# Fitting a minibinder to the sheet edge of a fungal UBC domain

The surface covered by this minibinder consisted of an exposed β-strand, the sheet face beside it and a neighbouring helix. It belonged to the target, a UBC core domain-containing protein from Agaricomycetes.

Target sequence: MTHWNGTIIGPGQTVHENRIYSLRIDCGETYPDDPPTVRFISRVNLPFVNQSNGVVERSKLNVLVNWTRSESIETLLVSIRREMASFNNRKLPQPPEGSTF

Starting binder, 71 residues: GRFSYEVQAVIEPKPGIPNPPGHTVDIEGLDLTKEEDIRKIVAIVRKEYAKLGVPPEYVHFAAYREKPVSQ

Predicted structure:
């Protein structure tokens, strides 16, 4: 079991721009065969993040749905940041900067 | 307290931009529940990777974990 902290800098030209998002990332003993569990600590309004507790819901994020052992914390964080910039999410109203779940 | 942190920048691959592996840095005590201290981690990662030729605007992510200090 390996516990990582993650940080994502919100992509430019979005409502997330220049915000720093903190995440907890837990790699189980079967990682990378199985994906890590991921939870936002910083509040973020995204369709794949549970708004009650910040958990990234595996069934709602494609990199987790289609997880293979070639994925990593790196490809996971890249995928999340890319989704922040997607057409559906780039203007999605966000909670105040610095708020936490 | 002083802690060693294993840090790893997560850099989107770009031609001509190095993607160095993670390494250990010594960091004065941080409270990872505080945004100010999280910003310090990001700044440290950017500064370390700039020494290795990575412009800070290419460092969009960091992954890090606390390590016990070895004796």
């Amino acid at each position: 079991m390996t516990h990582w902290n993650g940080t994502i800098i919100g992509p430019g030209q979005t409502v997330h721009e220049n915000r720093i998002y903190s995440l907890r990332i837990d790699c189980g003993e079967t990682y990378p065969d199985d994906p890590p569990t991921v939870r936002f600590i910083s509040r973020v309004n995204l369709p794949f993040v549970n708004q009650s507790n910040g958990v990234v819901e595996r069934s709602k994020l494609n990199v987790l749905v289609n997880w293979t052992r070639s994925e990593s914390i790196e490809t996971l964080l890249v995928s999340i940041r890319r989704e922040m910039a997607s057409f559906n999410n780039r203007k999605l109203p966000q909670p105040p900067e610095g708020s936490t779940f | 307290g002083r802690f060693s942190y294993e840090v790893q920048a997560v850099i989107e691959p770009k031609p001509g931009i190095p993607n160095p592996p993670g390494h250990t840095v010594d960091i004065e005590g941080l409270d990872l529940t505080k945004e100010e201290d999280i910003r310090k981690i990001v700044a440290i990662v950017r500064k370390e990777y700039a020494k290795l030729g990575v412009p800070p605007e290419y460092v969009h992510f960091a992954a890090y974990r606390e390590k016990p200090v070895s004796q």

The binder's third strand and the preceding loop paired with the target through backbone hydrogen bonds to N5, T7 and I9. The binder's first strand lay near target W4 and E74, and its first helix rested on target I20. All structures and binding outcomes here were predicted by computer, not measured. Each mutant was made from, and compared with, the incumbent, meaning the best design so far.

## 1. Y64L

Y64L, in the binder's third strand, was predicted to bind about as well as the starting design, which remained the incumbent. Leucine kept the backbone hydrogen bond to target N5 but lost tyrosine's packing against that residue and its hydrogen bond to target T7. Those side-chain contacts appeared dispensable here.

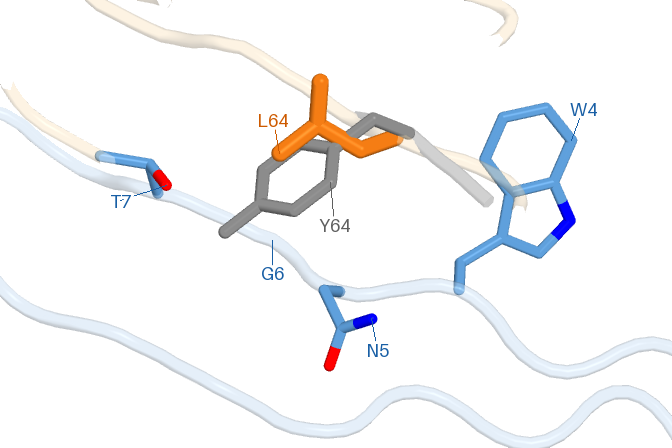
Y64L beside target W4, N5, G6 and T7, with the old side chain gray, the new one orange and target residues blue. These views use one predicted model apiece and draw its polar contacts as dashes; only those that persist from model to model count as bonds in the text.

## 2. A62F

The predicted effect of A62F was neutral, and alanine stayed. Phenylalanine preserved the third strand's backbone pairing with target T7 and added packing against it, but the extra contact brought no evident benefit in this background.

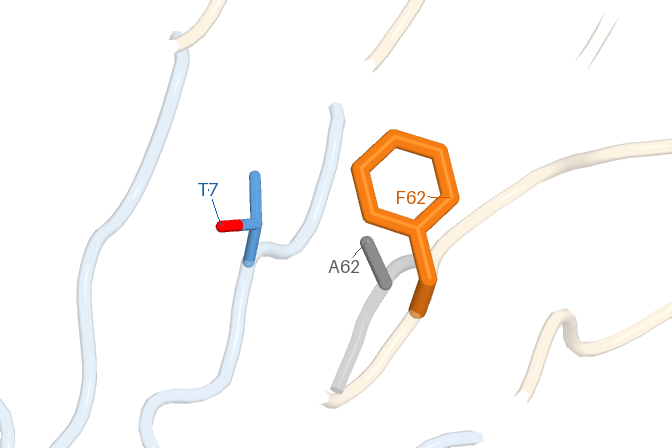
A62F beside target T7.

## 3. H60L

H60L, in the loop before the third strand, left predicted binding about the same and was not kept. Like histidine, leucine paired with the backbone of target I9 and lay against target R81. It could not hydrogen-bond to R81, suggesting that this bond contributed little.

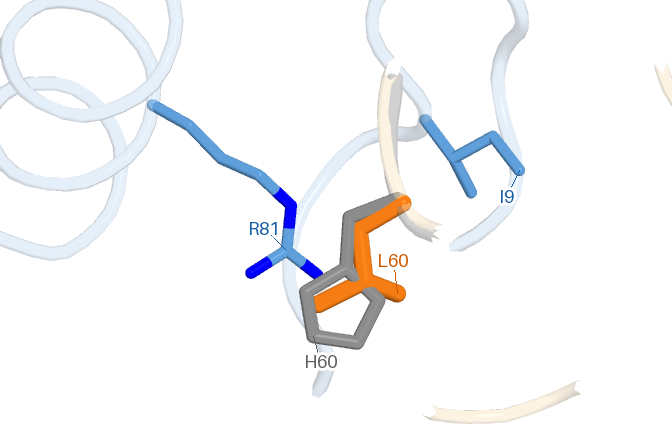
H60L with target I9 and R81.

## 4. R65K

For R65K, the predicted effect was negligible, so the incumbent stood. Both side chains are long and positively charged, and both reached from the third strand to rest on target T2 and W4.

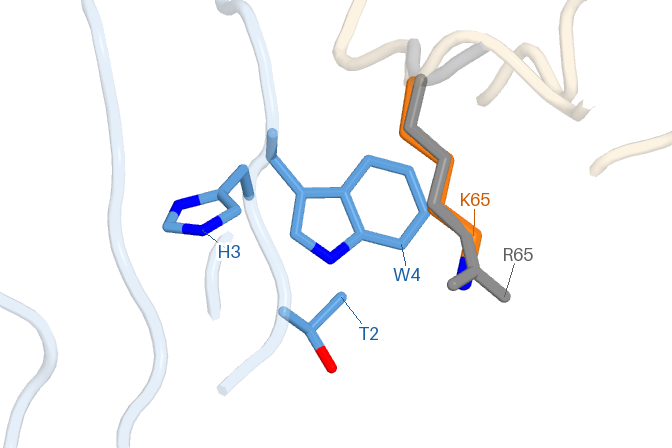
R65K near target T2, H3 and W4.

## 5. Q8D

Q8D, in the first strand, was predicted to bind much like the incumbent and was set aside. Glutamine had no persistent target contact, whereas aspartate placed a negative charge near target E74. Binder Y64 gained a backbone hydrogen bond to target N5, so any repulsion may have been weak or offset.

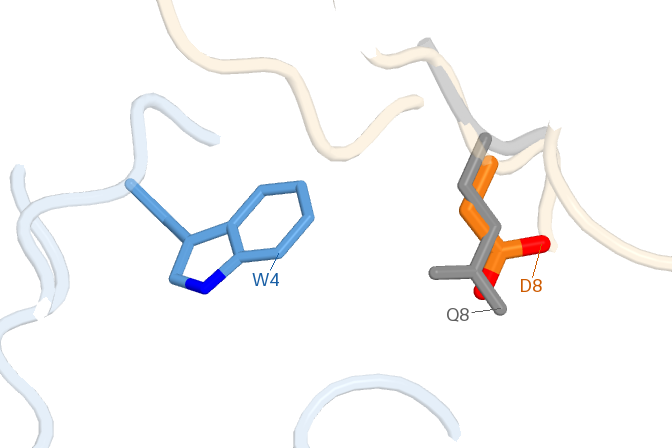
Q8D shown with target W4.

## 6. F61N

The F61N mutant was predicted to bind better and became the incumbent. Phenylalanine had extended from the third strand to target I8 and the helical residues L77, V78 and R81. Asparagine retained only the packing on I8 and L77. Meanwhile, binder Q8 settled against target E74, and binder H60 lost its hydrogen bond to R81. These contacts did not readily explain the gain, although the bulky ring may have hindered the strand's seating.

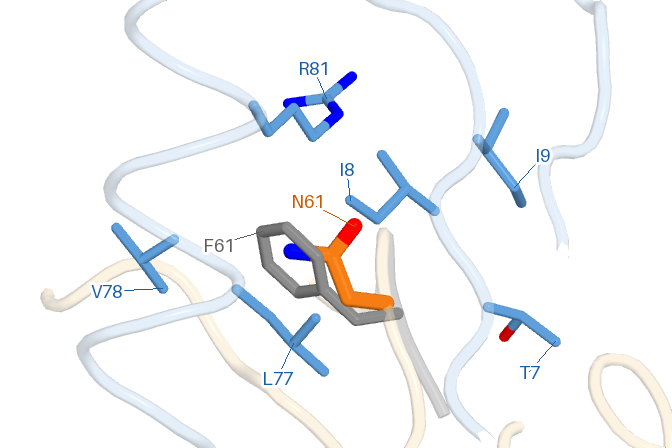
F61N among target T7, I8, I9, L77, V78 and R81.

## 7. A63G

A63G had a negative predicted effect and was discarded. Alanine's methyl group had rested on target W4, while glycine only grazed target W4, N5, G6 and L77. Binder H60 regained its hydrogen bond to target R81, but lost packing and glycine's poor strand propensity probably outweighed it.

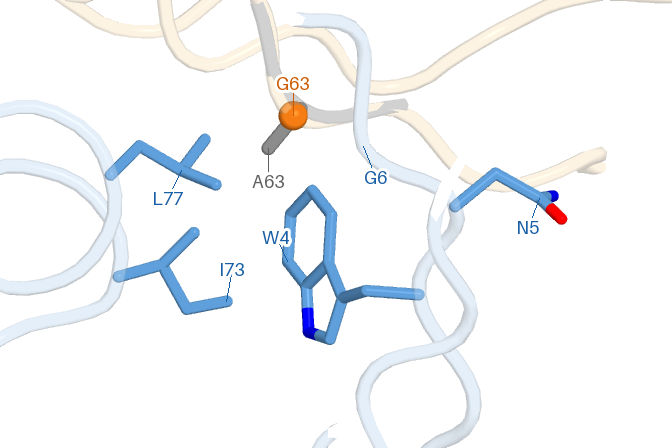
A63G with target W4, N5, G6, I73 and L77.

## 8. V10E

With V10E, the binder was predicted to bind worse, so valine stayed in the first strand. It had packed against target E74 and L77, which glutamate scarcely reached. Binder Y64 gained a hydrogen bond to target T7, but binder Q8 lost one to E74, binder A62 lost a backbone bond to T7, and binder I38 left target I20. An acid plausibly suited neither the nonpolar L77 nor the acidic E74.

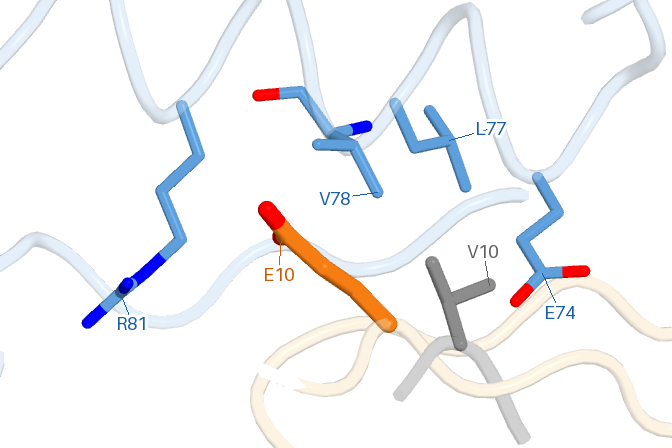
V10E facing target E74, L77, V78 and R81.

## 9. A62F

A62F, now made in the F61N background, had a positive predicted effect and was carried forward. The ring again lay against target T7 with strand pairing preserved. Binder E12 gained packing on target V78, and binder H60 and Y64 formed hydrogen bonds to target R81 and T7, respectively. Binder Q8 lost contact with target E74, as did binder V10 with target L77. Because the same mutation had been neutral earlier, its value apparently depended on the neighbouring residue at position 61.

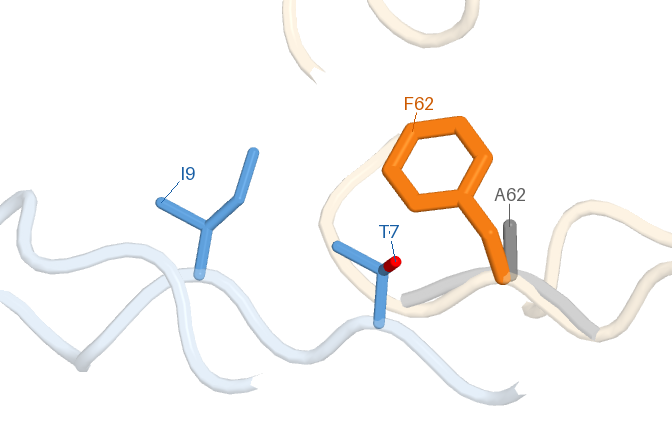
A62F beside target T7 and I9.

## 10. F62S

F62S was predicted to bind worse, and phenylalanine was retained. Serine exchanged the ring's packing on target T7 for hydrogen bonding. Among other shifts, binder Y64 lost its hydrogen bond to T7, and the salt bridge from binder E12 moved from target R82 to R81. Covering this part of the sheet seemed more useful than offering it a small polar partner.

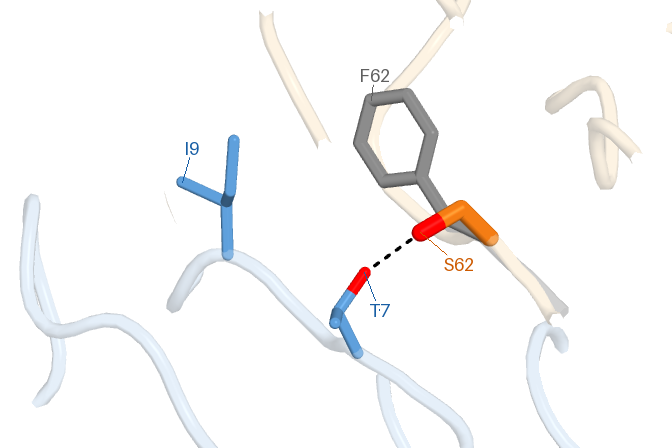
F62S next to target T7 and I9.

## 11. A63L

The predicted effect of A63L was large and positive, making this mutant the incumbent. Alanine had packed only on target W4, whereas leucine also reached I73, E74 and L77 in the target helix. It probably filled a largely hydrophobic recess between sheet and helix, consistent with glycine's poor showing here. Elsewhere, binder Q8, L32 and Y64 gained contacts with target E74, N5 and G6, respectively, while binder N61 and R65 lost packing on target L77 and T2.

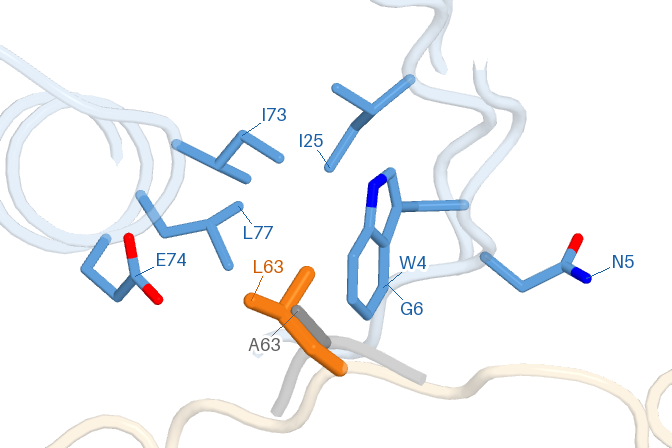
A63L among target W4, N5, G6, I25, I73, E74 and L77.

## 12. L63V/Y64F

The double mutant L63V/Y64F was predicted to bind far worse and was rejected. The shorter valine still touched target W4 and I73 but no longer packed on E74 or L77. Phenylalanine lost tyrosine's hydrogen bond to target T7 and its contact with G6, and binder Q8 lost its bond to E74. The earlier tolerance of Y64L pointed toward lost reach at position 63, but neither mutation was tested alone.

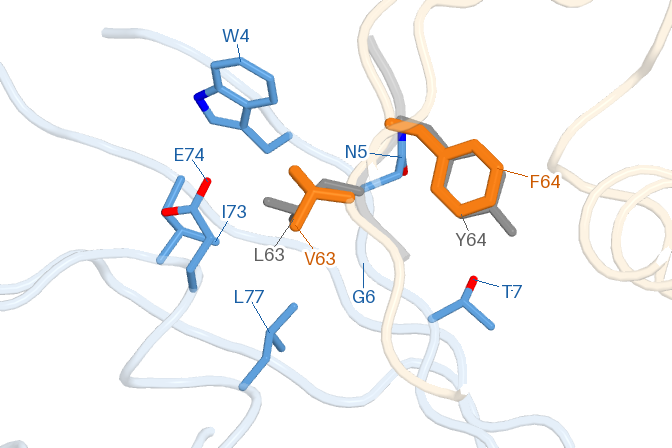
L63V/Y64F with target W4, N5, G6, T7, I73, E74 and L77.

## 13. I41M/R46V

Together, I41M/R46V in the binder's first helix had a positive predicted effect, and both were kept. Methionine brushed target T7, where isoleucine had made no lasting contact, and valine gave up arginine's faint contact with target I9. Binder H60 and F62 now packed against I9, although binder L32, L63 and Y64 lost packing on target N5, E74 and T7, respectively. The benefit may have been indirect and could not be assigned to either mutation.

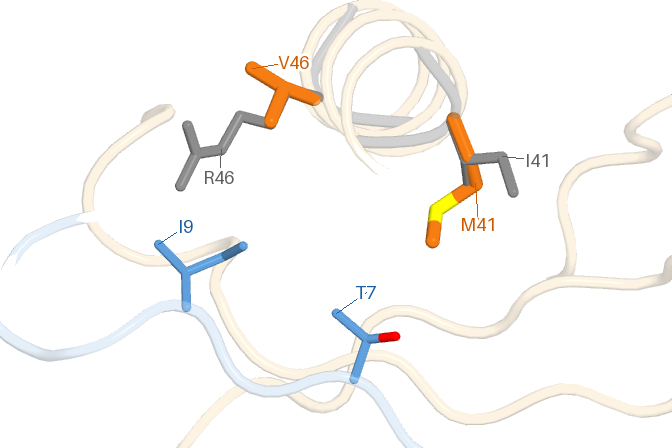
I41M/R46V shown with target T7 and I9.

## 14. N61S

N61S made no appreciable difference to predicted binding, and asparagine stayed. By now it only skimmed the target, as did serine near target T7, I8 and R81. Binder H60 and F62 lost their packing on target I9 without evident cost. This fitted the idea that the gain from F61N came from removing bulk.

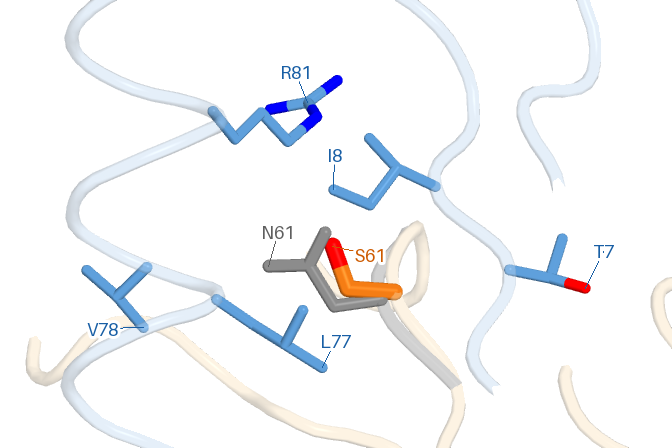
N61S near target T7, I8, L77, V78 and R81.

## 15. Q8H

The Q8H mutant was predicted to bind about as well as the incumbent and was not adopted. Glutamine's hydrogen bond to target E74 gave way to a glancing contact, suggesting that the bond was not essential.

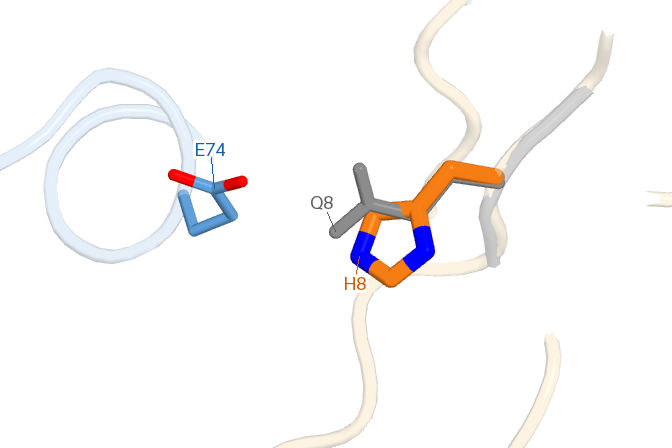
Q8H beside target E74.

## 16. H60D

H60D had a neutral predicted effect, leaving the incumbent in place. Aspartate kept the backbone pairing with target I9 and formed a salt bridge with target R81 in place of histidine's hydrogen bond. Its packing on I9 disappeared, while binder I38 gained contact with target T7. The charge pair may simply have balanced the lost packing and the cost of shedding water.

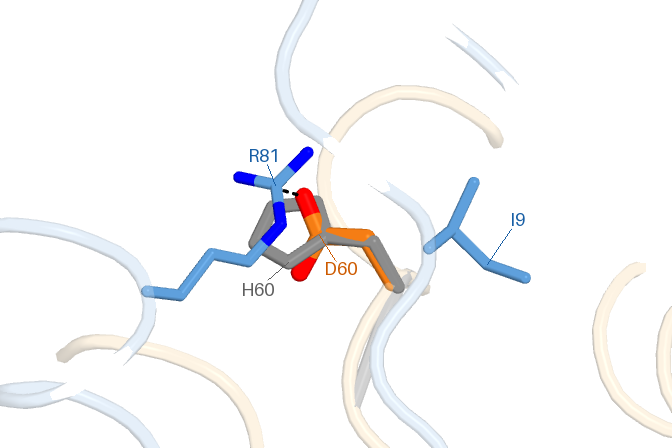
H60D with target I9 and R81.

## The final design and what the target favored

The best design was the I41M/R46V/F61N/A62F/A63L variant, reached in mutant 13. It was predicted to bind far better than the start, and its interface was modelled with confidence.

Final sequence: GRFSYEVQAVIEPKPGIPNPPGHTVDIEGLDLTKEEDIRKMVAIVVKEYAKLGVPPEYVHNFLYREKPVSQ

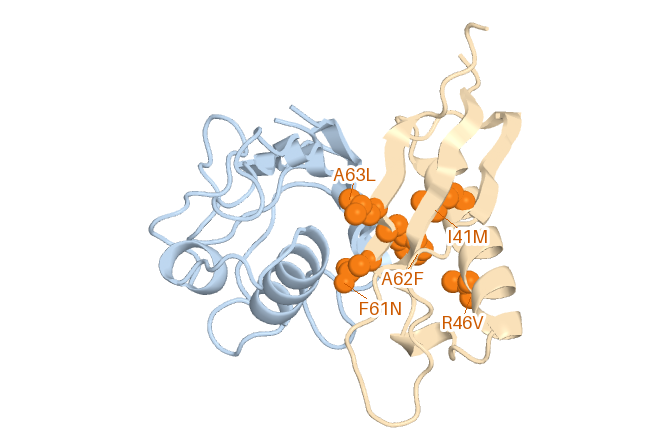
The final complex, with the target pale blue, the binder pale orange and side chains that differ from the start as orange spheres.

The predictions favored a binder whose backbone at positions 60, 62 and 64 paired with target I9, T7 and N5. The clearest side-chain preference was for leucine at binder position 63, long enough to span target W4, I73 and L77. Position 61 did best with a small polar residue, and with asparagine there, position 62 favored an aromatic ring over target T7 and I9.

Around this strand, binder V10 supplied nonpolar contact with the target helix, binder E12 paired with target R82, and the binder helix, carrying M41 and V46 together, covered target I20. Binder positions 8, 60, 64 and 65 tolerated the single substitutions tried. The predictions argued against phenylalanine at 61, serine at 62, glycine at 63, the L63V/Y64F pair, and glutamate at position 10 facing target E74.